Student: An arginine sits beside a tyrosine and a leucine on one helix of our target, the ECF-type RNA polymerase sigma factor Sigma-W from Blastopirellula. The binder facing it is a nanobody, numbered sequentially along its chain.

The target sequence is: MKICGLDVEKLTSLYFDRIHRAALLMSGNAWDADDLAQEVFLIVANDPTKFEGRSSHYTYLYGILLNLERRLRRKRRMHQEKTEKLAQRQDGPTAAVAADVPVVSEEWKRSLWSVAAELPDGQRQAIVLRFGEELPYQEIADILGCPLGTVKSRIFHGLGTLRKLVAESPGQLREIPRELGDAQSDVI

The starting binder is: QWQLVESGGGLVQAGGSLRLSCTASGFTFSRADMGWYRQTAGNEREWVAFITSDGRTVYADSVKGRFTISRDNAKNTVYLQMNSLKPEDTAVYYCAADGFYSPGPMHWGQGTPVTVSS

Predicted complex (target, then binder):
């Protein structure tokens, strides 16, 4: 099986760790991240002809990941609604496995990802790409398939929501509020 | 405005070596994944080697152990060191850019011809 001259084994060797890290940042837990990353490469293995070279290899894989993560969240939201008559049940926090994330500035990023679950999909995905993958705005626009102005708007509003959620957590000042303020002021 | 310029091709005897270079401009090279492809007359372009922005490498079976892909981000350049060349390696070699930064198809250079004589 080959995609633009690379078979699935080689694509997995090149990209599994990057896709897994992205899945961890998007989902916020290691169990989902493992499942999502494996499913990305299973989809590629089962239908190798869908990639026709219209994008980079990683952009193609990332697109699959984004769709799978959206489906997972919709499925969970529907299950949540069905169990509302049992409303005493609460899920545990999703911040269980940030330890696998690379070491740089991890405390504020770990806190960022733990509250990002409250964001709409578009805002969450833009913020993960901006701060998790450290991409320029134009590259984020290309990956998400939306105008640059939409990316900026999603990041601006998403950071505003994150600042409010962090402010509702009493305690000492954290790097996150300062970082969010700086990042939001950089958005038009 | 993306530009990839290959160099280092030429005529070489079987068993010899060549080093191809590809210098890039118009994009953030350090974030791009890069590859080498080759094409013989009348055939489709064949993947040869690939290197990610973080330095992971893979090779086609036909060249593994003989060819080495590498990159120098300070020079915006990717290399293909070709050793133990065979007449079957005769082709036009193309550099390609592939990565997050690339929203469309892979970007290609114009190619550099390599001829390996017996």

Tutor: All the structures and effects here come from computation, not experiment. Each mutant of the binder is compared with the template, meaning the best design so far.

Student: Is G99Y likely to hurt the interaction?

Tutor: Yes, it is predicted to hurt. In CDR3, the backbone of G99 hydrogen-bonds to target S56. The mutant has no reliable pose, so it is only an inference that the surrounding loop leaves too little room for a ring.

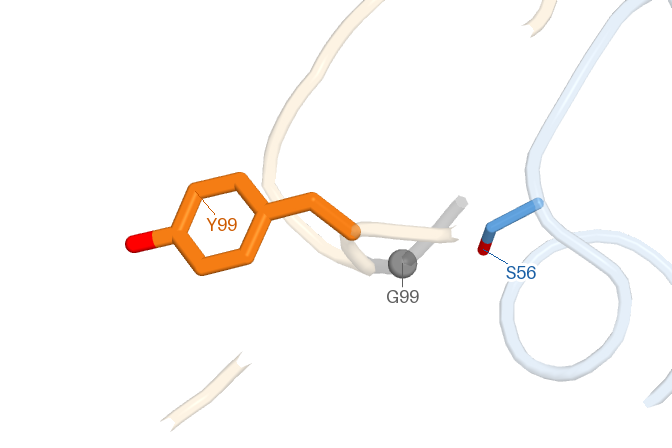
G99Y near target S56, with the old side chain gray, the new one orange and target residues blue. Each close-up shows one of several predicted models, with close polar atoms joined by dashes; the description keeps to bonds found in a majority of the models.

Student: Weaker or stronger with V58F and D98N?

Tutor: Much weaker, by prediction. V58 in CDR2 rests against target K10 and L14, while D98 in CDR3 lies against target S56 and hydrogen-bonds to the backbone and side chain of target H57. The mutant cannot be placed with confidence. Extra bulk, altered hydrogen bonding or both could be responsible.

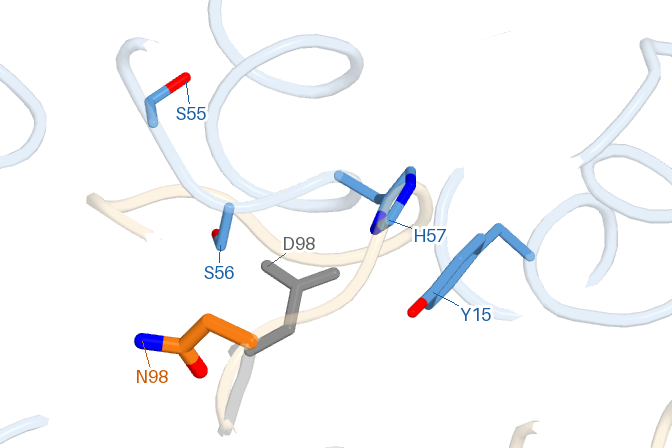
D98N with target Y15, S55, S56 and H57.

Student: Does F100Y impair binding?

Tutor: Yes, modelled binding is impaired. F100 in CDR3 nestles among target Y58, Y62, E133, L135 and I143. The mutant's pose is uncertain, but this largely hydrophobic pocket may be a poor place for an added hydroxyl.

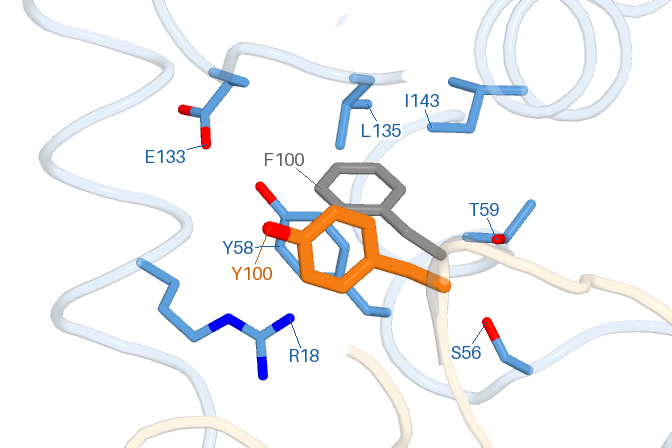
F100Y among target Y58, T59, E133, L135 and I143.

Student: Briefly, D33E and binding?

Tutor: It is expected to weaken. D33 in CDR1 touches and hydrogen-bonds to target Y15 and forms a salt bridge with target R18. Glutamate keeps the charge yet gives no dependable pose, which suggests that length matters too.

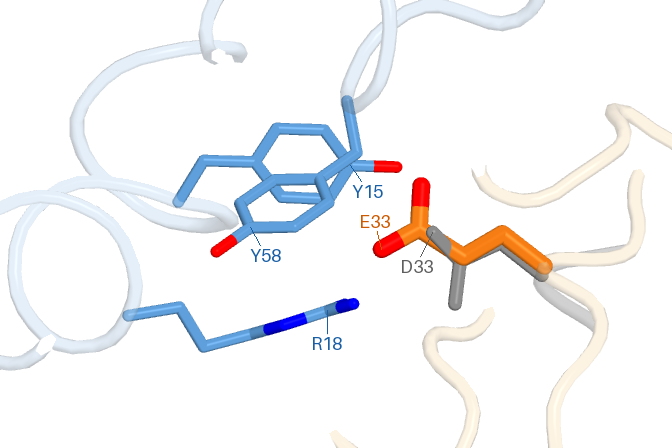
D33E with target Y15, R18 and Y58.

Student: Suppose D33R is introduced. What happens?

Tutor: Predicted binding drops sharply. No trustworthy pose emerges, but arginine would replace the attraction to target R18 with a like charge on a much longer side chain.

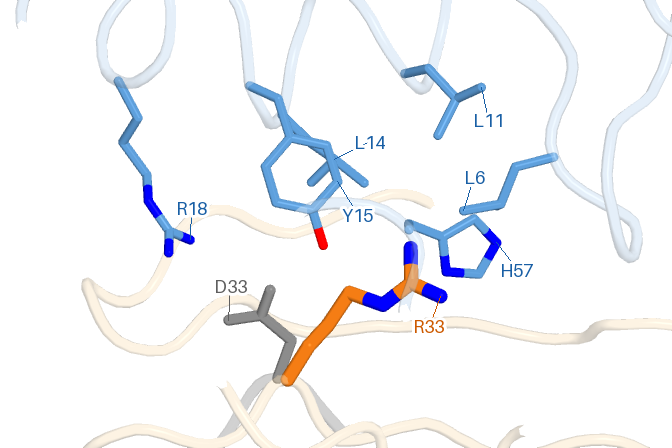
D33R with target L14, Y15, R18 and H57.

Student: Give me a call on D33W: keep, cut or indifferent?

Tutor: Cut; computed binding worsens. Tryptophan cannot form the salt bridge to target R18, and its placement is unresolved. Taken together, the substitutions here point to a need for a short acid.

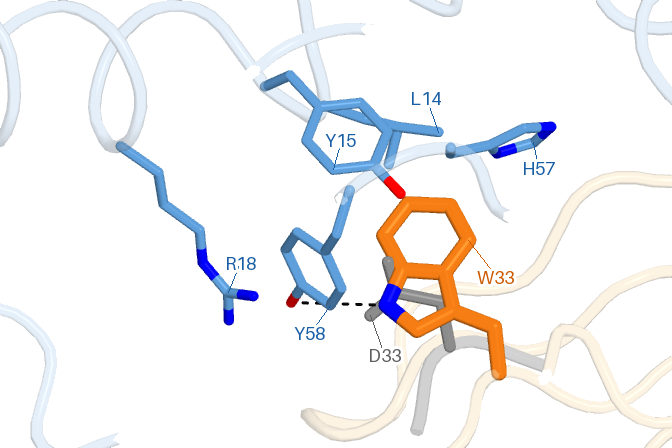
D33W with target L14, Y15, R18 and Y58.

Student: Are Y101G and P103R together likely to hurt?

Tutor: No, they are predicted to help, and this mutant becomes the template. In CDR3, Y101 lies against target E139 and P103 against target D142. Afterwards G101 only grazes those acids, and R103 has no stable partner. Elsewhere, binder E44 gains a salt bridge to target K2, and binder F100 loses contact with target Y58. A more flexible loop or a positive charge near acids might help, but neither change can be credited alone.

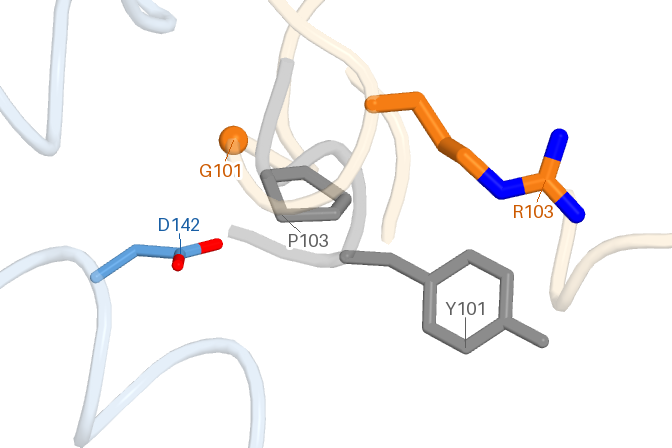
Y101G and P103R near target D142.

Student: Weaker or stronger with P105Y?

Tutor: Neither, as modelled, so P105 stays. This CDR3 proline skims target G53 and R54, and tyrosine similarly skims target R54 and S55. Binder F100 gains packing with target Y58, T59 and Y62 while binder E44 loses target K2, with no clear net benefit.

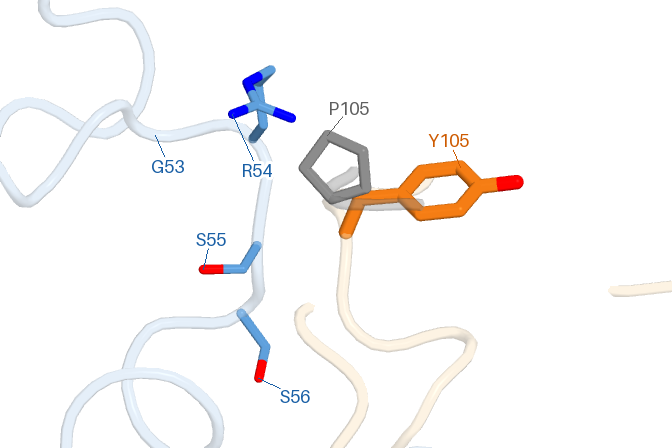
P105Y beside target G53, R54, S55 and S56.

Student: Does V58W impair binding?

Tutor: Yes, the predicted loss is large. Valine fits against target K10 and L14, whereas tryptophan yields no convincing pose. The space probably cannot hold a large ring, which also fits the mutant containing V58F.

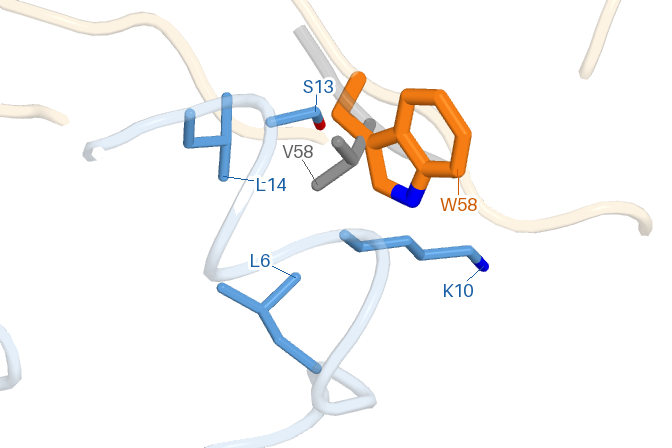
V58W with target L6, K10, S13 and L14.

Student: In brief, R31D with G101P?

Tutor: They impair computed binding. In the template, R31 of CDR1 forms a salt bridge with target E134, and G101 brushes target E139 and D142. Neither replacement holds a contact. Aspartate may be repelled by target E134 and proline may restrict the loop, but their effects cannot be separated.

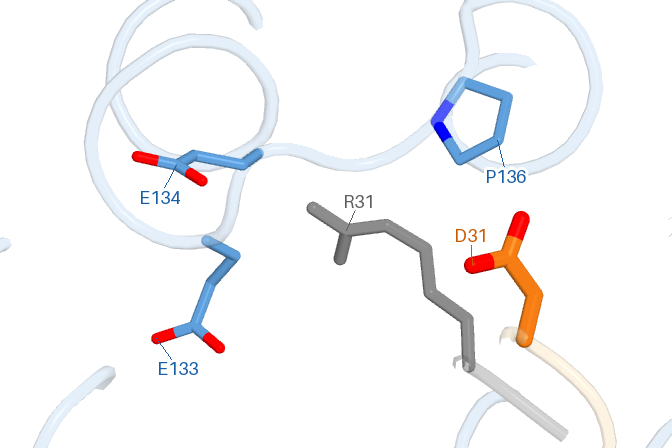
R31D near target E133, E134 and P136.

Student: What would happen with R56V?

Tutor: Little change is predicted, so the template stands. R56 in CDR2 lies against target L14 and forms a salt bridge with target D17. Valine keeps only the leucine contact, while binder F100 gains packing with target Y58, T59 and Y62. The bridge may be dispensable, or its loss may be offset.

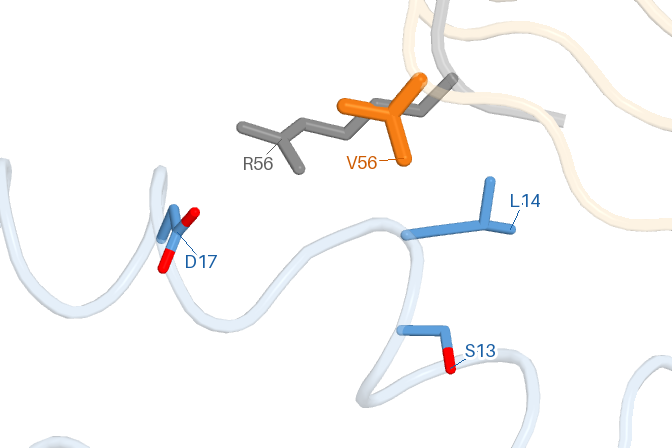
R56V with target S13, L14 and D17.

Student: Keep, cut or indifferent on S102K?

Tutor: Indifferent; modelled binding is flat, and S102 stays. This CDR3 serine touches target Q138, and its backbone hydrogen-bonds to target D142. Lysine only grazes that aspartate, and binder E44 loses target K2. Placing a base near an acid does not guarantee a salt bridge.

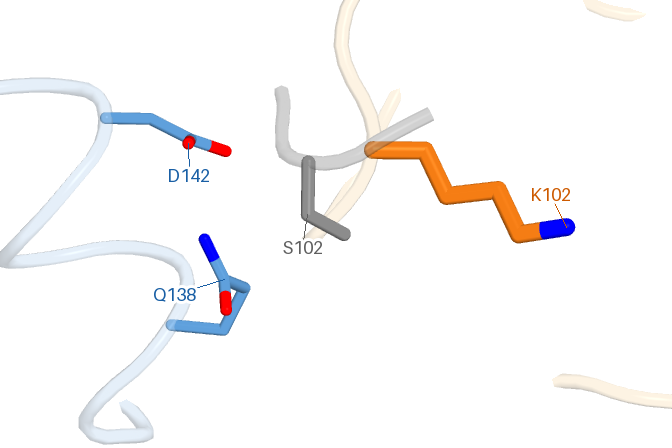
S102K near target Q138 and D142.

Student: Is R31S with V58T likely to hurt?

Tutor: Yes, weaker binding is expected. Serine gives up the salt bridge to target E134 and scarcely reaches target P136. Threonine keeps valine's contacts with target K10 and L14. The lost bridge is a plausible cause, but a hydroxyl beside leucine could also cost something.

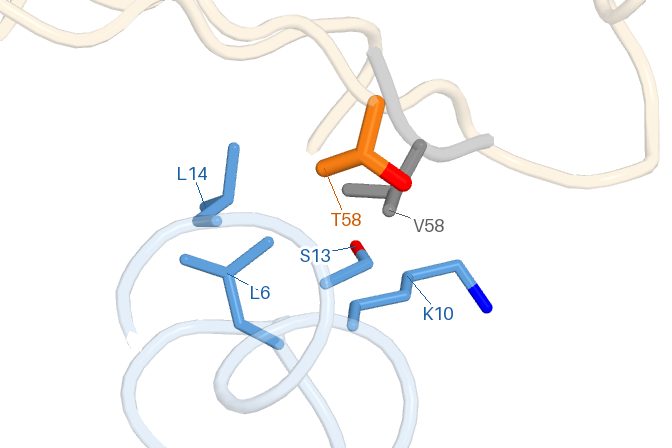
V58T with target L6, K10, S13 and L14.

Student: Weaker or stronger with T57I?

Tutor: Neither, by prediction, so T57 stays. Both side chains at this CDR2 position make only glancing contact with target L14, so added hydrophobicity probably has little to work with. Binder E44 loses its salt bridge to target K2 without evident cost.

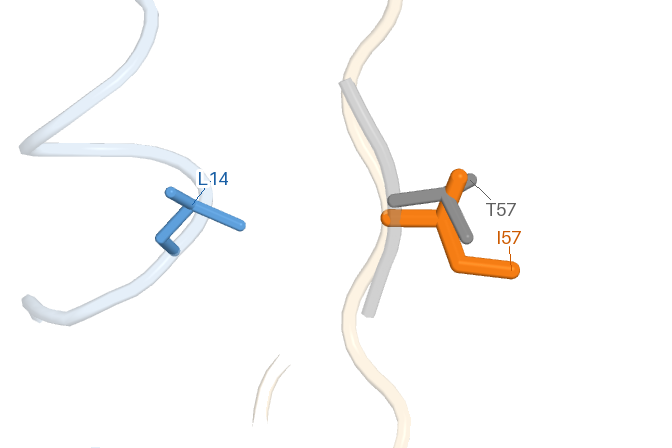
T57I near target L14.

Student: Does R56K impair binding?

Tutor: No, it improves predicted binding and joins the template. Lysine preserves the packing against target L14 and the salt bridge to target D17. Binder F100 regains target Y58, the backbone of binder G101 gains a hydrogen bond to target T59, and binder E44 no longer packs against target K2. The local contacts hardly explain the gain; CDR3 may simply sit better.

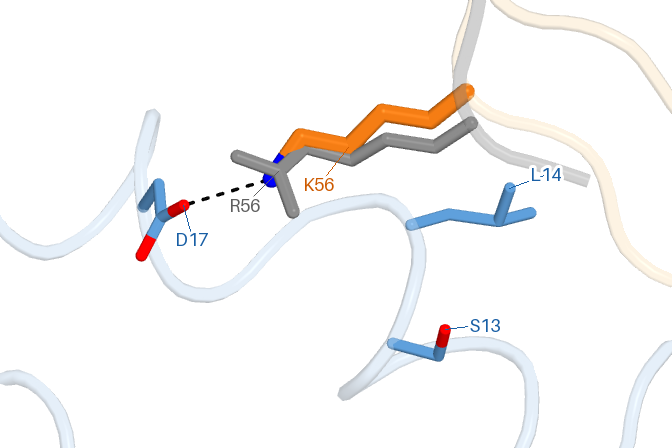
R56K with target S13, L14 and D17.

Student: Suppose G99Y goes into this template. What happens?

Tutor: Binding is predicted to improve, and the change is kept. Y99 retains glycine's backbone hydrogen bond to target S56 and adds packing and a hydrogen bond with target E139. The same change hurts in the starting design, where binder Y101 lies against that glutamate. Y101G may free the space, although P103R and R56K also distinguish the two backgrounds.

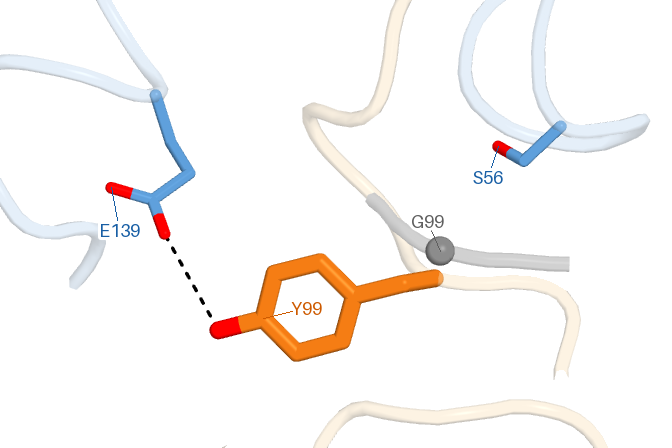
G99Y with target S56 and E139.

Student: Which design ranks best overall?

Tutor: The one carrying R56K, G99Y, Y101G and P103R. It ranks far above the start, and its interface is predicted with moderate confidence.

Its sequence is: QWQLVESGGGLVQAGGSLRLSCTASGFTFSRADMGWYRQTAGNEREWVAFITSDGKTVYADSVKGRFTISRDNAKNTVYLQMNSLKPEDTAVYYCAADYFGSRGPMHWGQGTPVTVSS

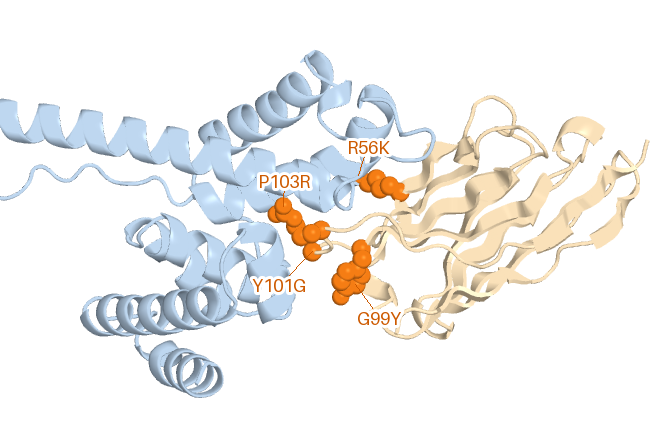
The whole final complex, with the target pale blue, the binder pale orange and side chains that differ from the start as orange spheres.

Student: What does this target want from a binder?

Tutor: Along the target helix bearing L14, Y15 and R18, the predictions favor a short acid at binder position 33 and a compact hydrophobic valine at 58. Binder W47, F50 and T52 add packing there, though they go untested. Lysine is the preferred residue at binder position 56, reaching target L14 and D17.

In CDR3, they favor keeping D98 against target H57 and F100 in the hydrophobic pocket. Tyrosine at 99 is favored for reaching target E139 in the background with binder K56, G101 and R103. In that design, the glycine's backbone bonds to target T59 and the arginine rests against target D142. Binder R31, which ends up against target L135 and P136, also seems worth keeping, though the evidence for it and for D98 comes only from paired changes.

The predictions argue against longer or positive side chains at binder position 33, large rings at 58, a hydroxyl on the ring at 100, and tyrosine at 99 in the original loop.